The target is a Death-on-curing family protein from Peptococcaceae.

Target sequence: MVNYLSLEQVKTLHNLIDPGITVIKDEAALQDALAGPQATVLGEDAYSTVDEKAAVLLDHMIKEKPFKTANRRTGLLTYLVFLYVNNHQITVSSDKLVELVDSVAVKHIPISDILAFTRHSTTVIQPKYENFSDVANFIYNHYEEAFNELS

Starting minibinder: DEKSEKIKGMGIGEIQYGSGKFYVLPVLYKDGSKTYFVSPDKEELEEKEEKLKKAGKKVEPFSDKELLKMMKEAARENFEFYRERIYEERKQ

Predicted complex (target, then binder):
């Protein structure tokens, strides 16, 4: 069973990245980004694995720019948190994560490339934290160098 | 015309996606290359498919299994560019 992130959870992630009032620039884009991992083709999951679903989240959050600010950092945090609550953790260095985000935002790489990165960069884990606030803070601090570089 | 004569297979599928549904017409060519036509309007793709069938020789529709594979591949493309092209066409 895949654990999906709610609208309120993603708004919490945005607030962690950019404290203050979270402003949604495009509500339809945000709803589409959050629904994307559950897209279907011919009645079947378009994205059948945790790693595929995470790649879709990153792609949509960065490219559709649903928030007024901080879409790159919020997209990365959303991607990392989604993986974590689904027993996956990215194990590569912060500079590789920054490179991925830039490739999505600037080079417009396809979801298949994000998936290739994800598959080669994750390991299966048992999450230490289950409370969402604890998870969000743990992930943000664990990858702090990447978030600071993207600032 | 000559590109259409090199079609190996094609078919129309749907992607149910967030706030809506989009249709995709994947076209597979004999050299292994692919083209994806995307529209919120299925009839536009049906008309495109019929034109391609008339222009091509021995164009086979995808089997259900082939269409599913092609649709999953299409879903991994960069939809940003597809959506932008659709919106630009509709503003005309």
């Amino acid at each position: 069973m895949v654990n999906y992130l709610s609208l309120e959870q993603v708004k919490t992630l945005h607030n962690l990245i950019d404290p203050g009032i979270t402003v949604i620039k495009d509500e339809a884009a945000l709803q589409d980004a959050l629904a994307g991992p559950q897209a279907t083709v011919l009645g079947e999951d378009a994205y059948s694995t945790v790693d595929e679903k995470a790649a879709v989240l990153l792609d949509h959050m960065i490219k559709e720019k649903p928030f007024k600010t901080a879409n790159r950092r919020t997209g990365l945090l959303t991607y990392l948190v989604f993986l974590y609550v689904n027993n996956h953790q990215i194990t590569v260095s912060s500079d590789k994560l920054v490179e991925l985000v830039d490739s999505v935002a600037v080079k417009h790489i396809p979801i298949s490339d994000i998936l290739a990165f994800t598959r080669h960069s994750t390991t299966v884990i048992q999450p230490k934290y289950e409370n969402f606030s604890d998870v969000a803070n743990f992930i943000y601090n664990h990858y702090e160098e990447a978030f600071n570089e993207l600032s | 015309d000559e590109k259409s004569e090199k079609i190996k297979g094609m078919g129309i599928g749907e992607i149910q996606y967030g706030s809506g549904k989009f249709y995709v017409l994947p076209v597979l060519y004999k050299d292994g290359s692919k083209t994806y036509f995307v529209s919120p309007d299925k009839e536009e793709l049906e008309e495109k498919e019929e034109k391609l069938k008339k222009a091509g020789k021995k164009v086979e529709p995808f089997s259900d299994k082939e269409l599913l594979k092609m649709m999953k591949e299409a879903a991994r493309e960069n939809f940003e560019f597809y959506r932008e092209r659709i919106y630009e066409e509709r503003k005309q």

All structures and binding effects described here are computational estimates, and none has been tested experimentally.

## Trial 1

Y17V/R76Y/E77Y ranked far worse than the starting design. On binder strand 2, Tyr17 had lain against target Asp32, Gly36 and Ala39 and hydrogen-bonded to His60, whereas the shorter valine reached only Ala35. On helix 3, Tyr76 still packed against the target but lost arginine's backbone hydrogen bonds to target Ile111 and Ser112. Either loss may have mattered, and binder Tyr77 added no lasting contact.

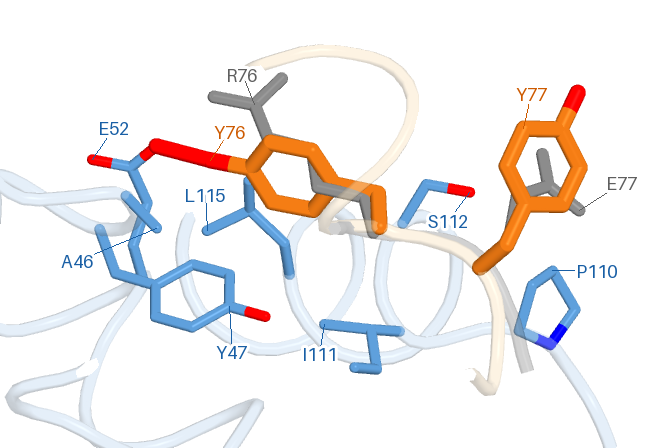
R76Y and E77Y near target Tyr47, Glu52, Ile111 and Ser112, with old side chains gray, new ones orange and target residues blue. Only one of the repeated predictions is pictured each time, with dashes for its possible hydrogen bonds; the text counts only contacts that most of the models share.

## Trial 2

The predicted effect of L67Y/R83T was strongly negative. Binder Leu67 had rested on target Leu42, and Arg83, on helix 4, had formed salt bridges with target Asp32 and Glu64. Threonine lacks the charge and reach for those bridges, and tyrosine may have crowded Leu42, but the variant could not be placed reliably enough to check.

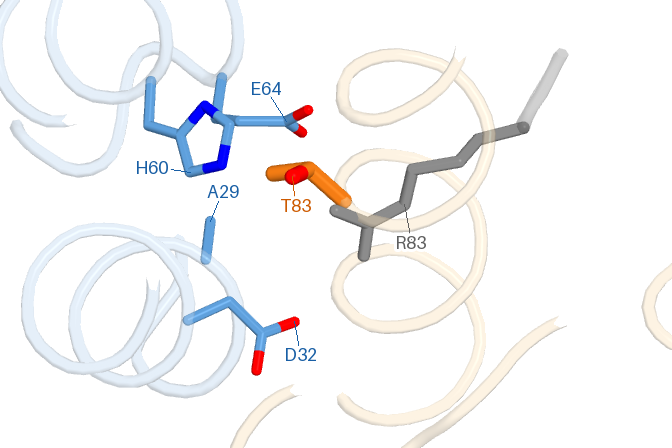
R83T laid onto the earlier pose, near target Asp32, His60 and Glu64.

## Trial 3

K72E/R76M was computed to be unfavorable. Binder Met76 kept the backbone bonds and packed broadly, but gave up the salt bridge to target Glu52. Binder Glu72, like the lysine before it, only grazed the target, though it brought a negative charge near target Asp45, possibly causing repulsion.

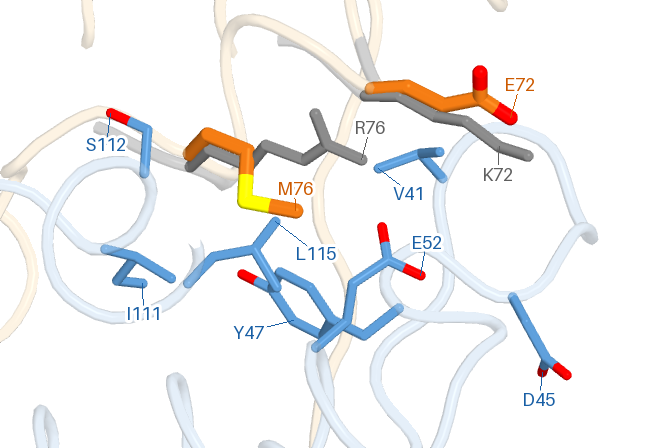
R76M and K72E near target Asp45, Tyr47, Glu52 and Ile111.

## Trial 4

Y17W/L68G/N78F ranked far worse, and no dependable model of the complex emerged. Binder Leu68 had packed against target Leu42 and Glu44, while the loop residue Asn78 had hydrogen-bonded to target Lys63 and the His108 backbone. Glycine offers no side chain, phenylalanine's ring cannot form those bonds, and tryptophan is bulkier than Tyr17, so any of them could have contributed.

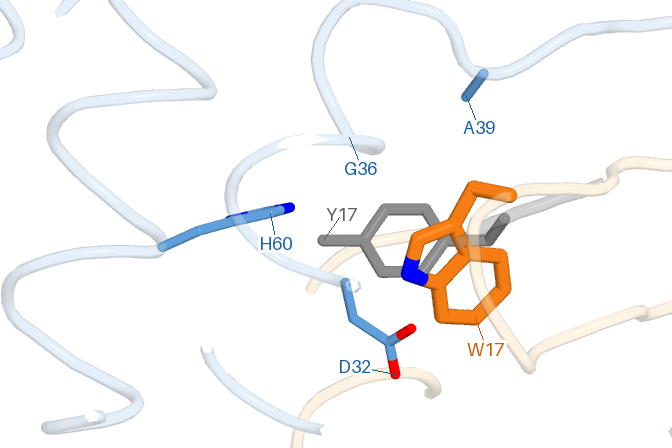
Y17W near target Asp32, Gly36, Ala39 and His60.

## Trial 5

A75L/R76K/N78Y left the ranking about the same. The binder shifted, and positions 76 and 78 lost their steady contacts. Binder Leu75 packed on target Val41 and Tyr47 but lacked alanine's backbone hydrogen bond to Tyr47. New contacts from binder Tyr17 and Glu80 to that same tyrosine may have compensated. The starting design remained the working design.

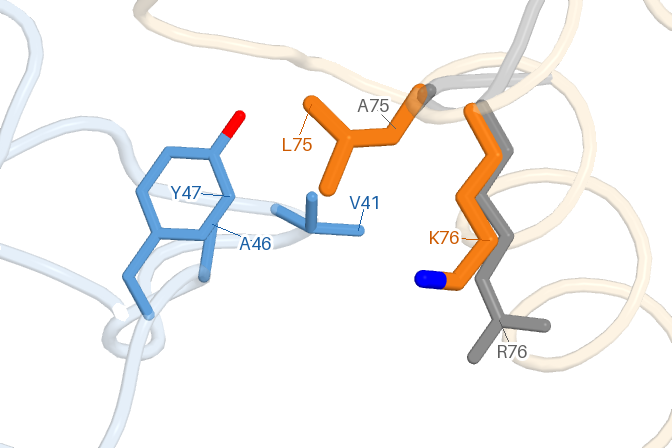
R76K and A75L near target Val41, Ala46 and Tyr47, with the old binder laid onto the new pose.

## Trial 6

G18Y/F79W was predicted to bind more tightly and became the working design. Gly18, in a binder loop, had only brushed the target, whereas tyrosine laid its broad ring against Gln31, Asp32 and Ala35 of a target helix. Binder Tyr87 also gained packing on target Asp32, which Tyr17 lost, and binder Lys91 formed a salt bridge with target Asp26. Since Trp79 made no steady contact, Tyr18 seemed the likelier cause, although it was not tested alone.

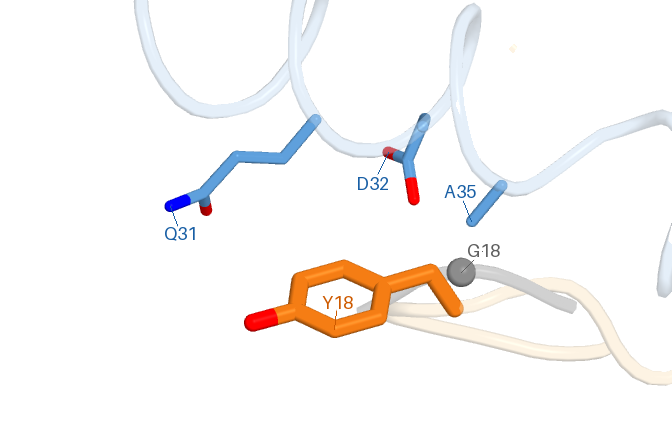
G18Y beside target Gln31, Asp32 and Ala35.

## Trial 7

For Y18A/D64K/L68V, the predicted effect was negative. Binder Ala18 gave up nearly all of the tyrosine's packing. Binder Val68 still met target Leu42 and Glu44, but nearby binder Met71 lost its contact with Leu42, and position 64 stayed clear of the target. Thinner packing at two sites was a plausible cause.

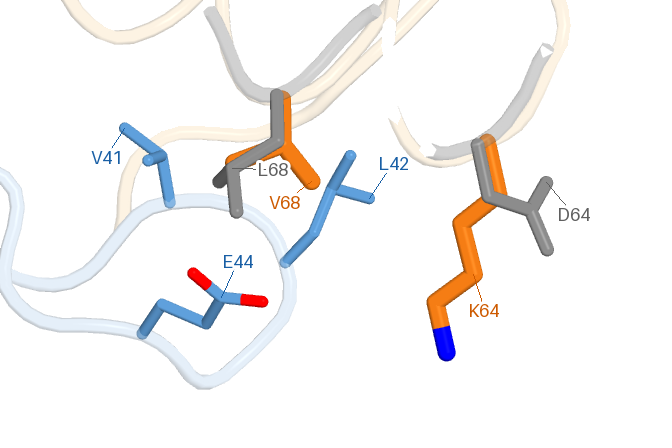
L68V and D64K with target Val41, Leu42 and Glu44.

## Trial 8

I15V/Q16M/E77D was computed to be strongly unfavorable. Binder Val15 still packed on target Val41, Met16 kept the backbone pairing with target Thr40, and Asp77 gained a hydrogen bond to target Ser112. Elsewhere, binder Asn78 lost both hydrogen bonds and Arg76 left target Leu115, though Glu14 and Tyr17 gained contacts. These mixed changes did not readily explain so large a drop.

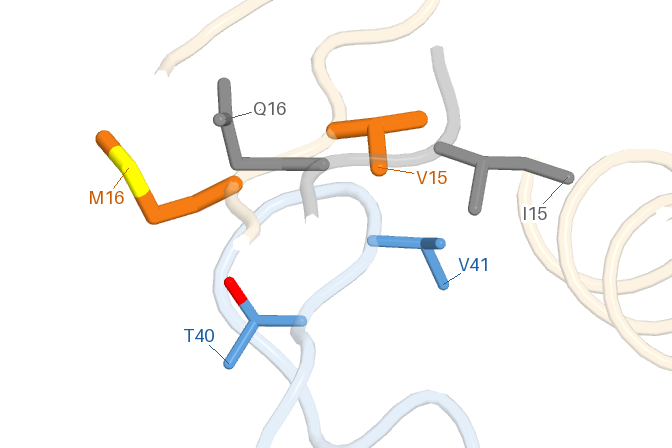
I15V and Q16M beside target Thr40 and Val41.

## Trial 9

The predicted effect of Y18A/N78D/E80F was about neutral. Binder Ala18 again shed packing. Binder Asp78 replaced asparagine's hydrogen bonds with a salt bridge to target Lys63, while sitting near the like-charged Asp59. Binder Phe80 lost glutamate's hydrogen bond to target His108 but packed against Lys63 and Glu64. Gains and losses may have canceled, and the mutations were not kept.

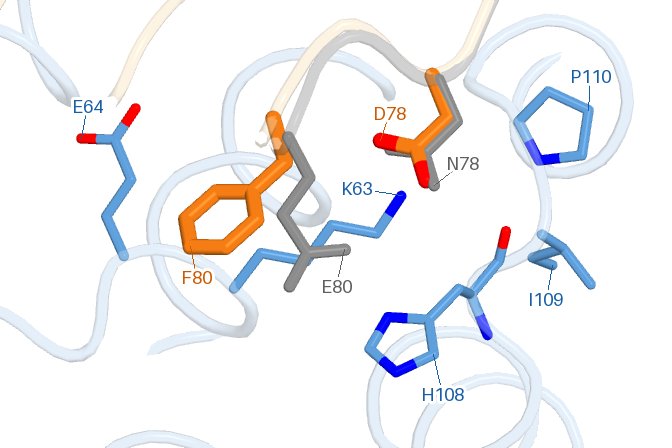
N78D and E80F near target Lys63, Glu64, His108 and Pro110.

## Trial 10

K72R/N78S/Y87Q was predicted to bind more weakly. Binder Arg72 gained a hydrogen bond to the target Asp45 backbone and packed on Ala46. However, the shorter Ser78 held none of asparagine's contacts, and Gln87 only grazed target Glu64, where tyrosine had engaged both Asp32 and Glu64. Binder Lys91 also lost its salt bridge. Together these losses probably outweighed the gains.

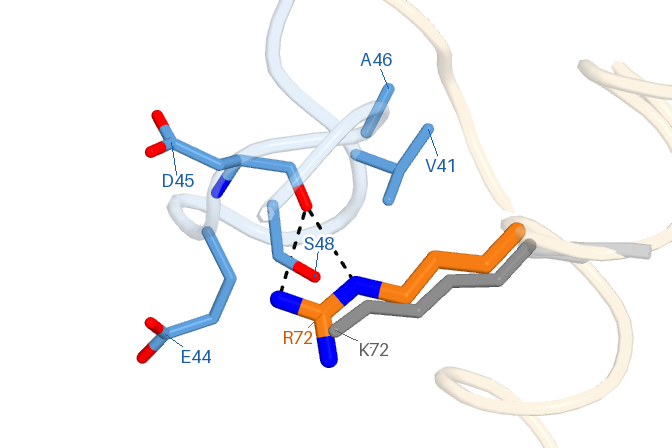
K72R near target Val41, Asp45 and Ala46.

## Trial 11

Q16V/D64K/R76L was computed to be favorable and became the working design. Binder Leu76 gave up the salt bridge to target Glu52 but kept the backbone bonds, packed on target Tyr47, Ile111, Ser112 and Leu115, and removed a positive charge near target Arg119. Leucine plausibly suited this largely nonpolar patch, though methionine had made similar contacts in a variant that ranked worse.

Binder Val16, a good strand former, preserved the pairing with target Thr40, and Lys64 made no steady contact. Binder Glu80 gained a salt bridge to target Lys63. No single mutation could be credited.

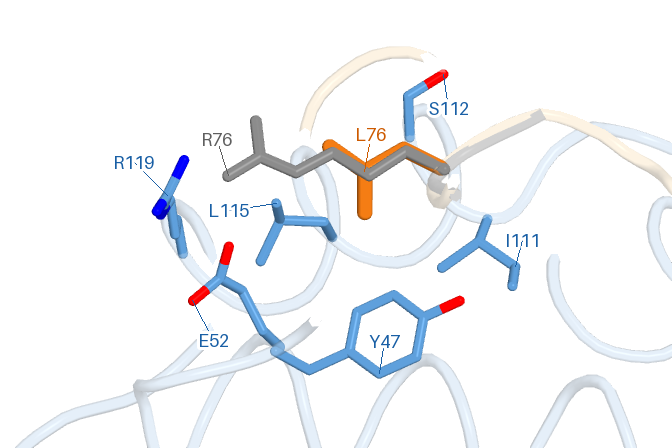
R76L among target Tyr47, Glu52, Ile111, Ser112, Leu115 and Arg119.

## Trial 12

A75L/F81Y ranked worse than the working design. Binder Leu75 still packed on target Tyr47 but lost the backbone hydrogen bond to it, and binder Asn78 lost both of its hydrogen bonds. Position 81 had no steady contact before or after, which suggested that the larger side chain at 75 had unsettled the adjoining loop.

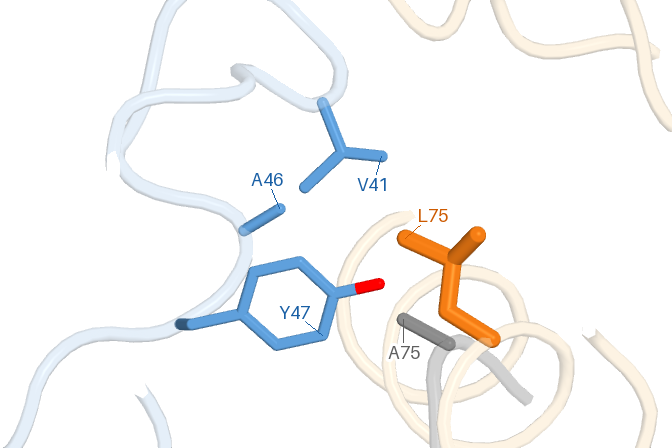
A75L near target Val41, Ala46 and Tyr47.

## Trial 13

With K58G/L68V/A75L, the predicted effect was negative. Binder position 58 stayed off the target, and Val68 retained leucine's partners. Leu75 again lacked the bond to target Tyr47, while binder Leu76 lost target Leu115, Asn78 lost target Lys63, and Ile15 lost target Val41. Extra contacts from binder Glu14 and Tyr17 apparently did not make up for this.

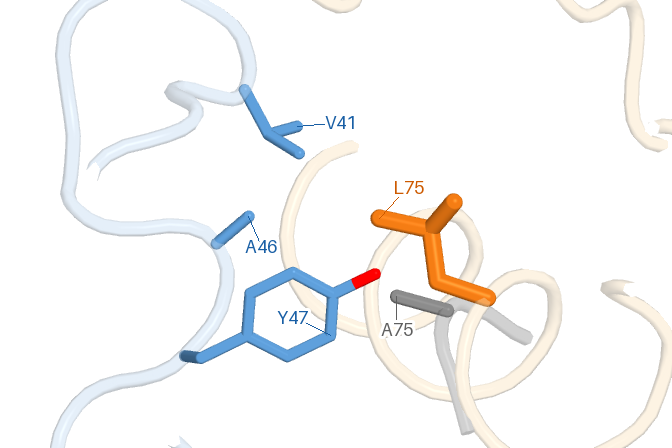
A75L beside target Tyr47, with Val41 and Ala46 also drawn.

## Trial 14

A75D/L76T was predicted to bind much more weakly, with no trustworthy placement on the target. Both binder residues had packed against target Tyr47. A charged aspartate and a smaller, polar threonine would be expected to suit that ring and the nearby Ile111 and Leu115 poorly, but this remained an inference.

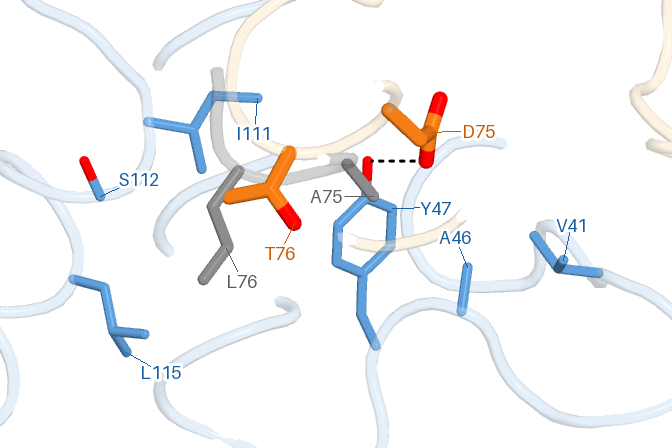
L76T and A75D with target Tyr47, Ile111, Ser112 and Leu115.

## Trial 15

K72R/A75L was computed to be unfavorable. Binder Arg72 again engaged target Asp45 and Ala46, but Leu75 again lacked the bond to target Tyr47, and binder Leu76 and Asn78 lost target Leu115 and Lys63, respectively. This recurring pattern suggested that leucine at 75 disrupted its neighbors' contacts, a cost apparently offset only in the shifted pose of trial 5.

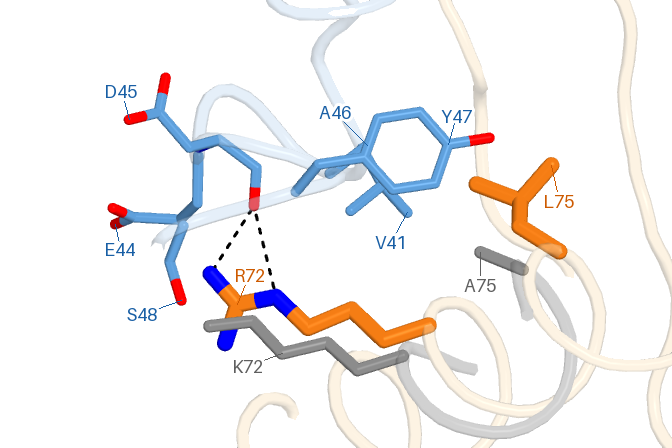
K72R and A75L near target Asp45, Ala46 and Tyr47.

## Trial 16

Y17S/Y18P/N78Q ranked worse. Binder Ser17 still touched target Ala39 and added Ala35, but Pro18 kept only Ala35 of the tyrosine's partners. Gln78, just one carbon longer than asparagine, held no steady contact, and binder Glu80 lost its hydrogen bond to target His108. Weakened contacts in both loops probably contributed.

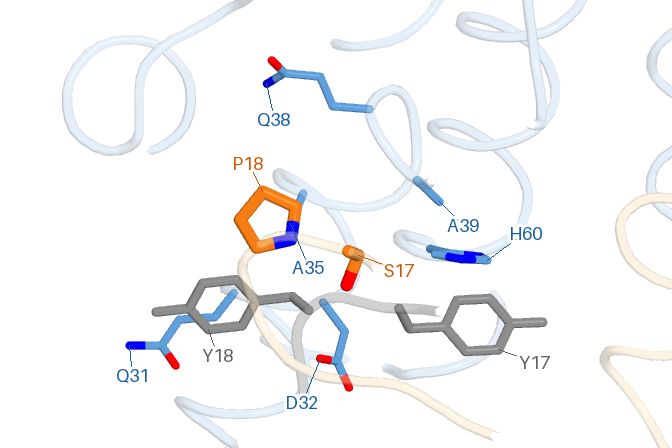
Y18P and Y17S near target Gln31, Asp32, Ala35 and Ala39.

## What the predictions favor

The best design was that of trial 11, carrying Q16V/G18Y/D64K/R76L/F79W. It ranked far better than the start, and its interface was predicted with confidence.

Final sequence: DEKSEKIKGMGIGEIVYYSGKFYVLPVLYKDGSKTYFVSPDKEELEEKEEKLKKAGKKVEPFSKKELLKMMKEAALENWEFYRERIYEERKQ

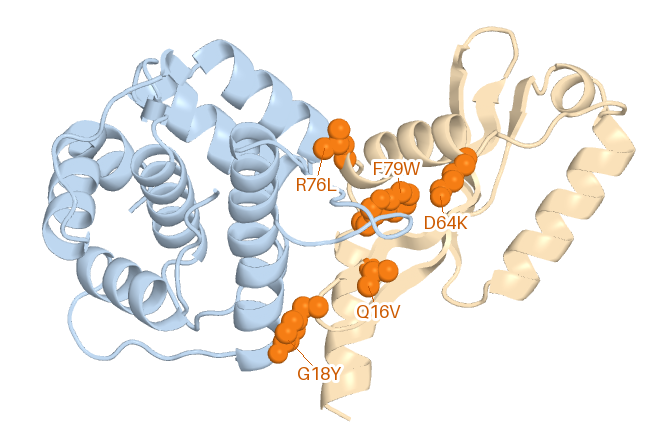
The final complex, with the target pale blue, the binder pale orange and the mutated side chains as orange spheres.

Because mutations always came in groups, the preferences at individual positions are inferences. The predictions favor a binder strand that pairs with target Thr40 through the backbone at position 16, with nonpolar Ile15, Leu67, Leu68 and Met71 covering target Val41 and Leu42. Beside the target helix bearing Gln31, Asp32 and Ala35, they favor tyrosines at binder 17 and 18, with Ser19 hydrogen-bonding to Asp32.

At the end of binder helix 3, they favor a small alanine at 75 against target Tyr47 and a leucine at 76 against Ile111 and Leu115, with backbone hydrogen bonds intact at both. The rest of the interface is more polar: binder Asn78 and Glu80 meet target Lys63 and His108, Tyr87 meets Asp32 and Glu64, and the positive Arg83 and Lys91 pair with the target's acidic Asp59, Glu64 and Asp26.

The predictions argue against bulk or charge at binder 75, against shrinking 17, 18, 68, 83 or 87, and against serine or glutamine at 78. They also caution against accepting a new contact at the cost of the hydrogen bonds around binder positions 75 to 78.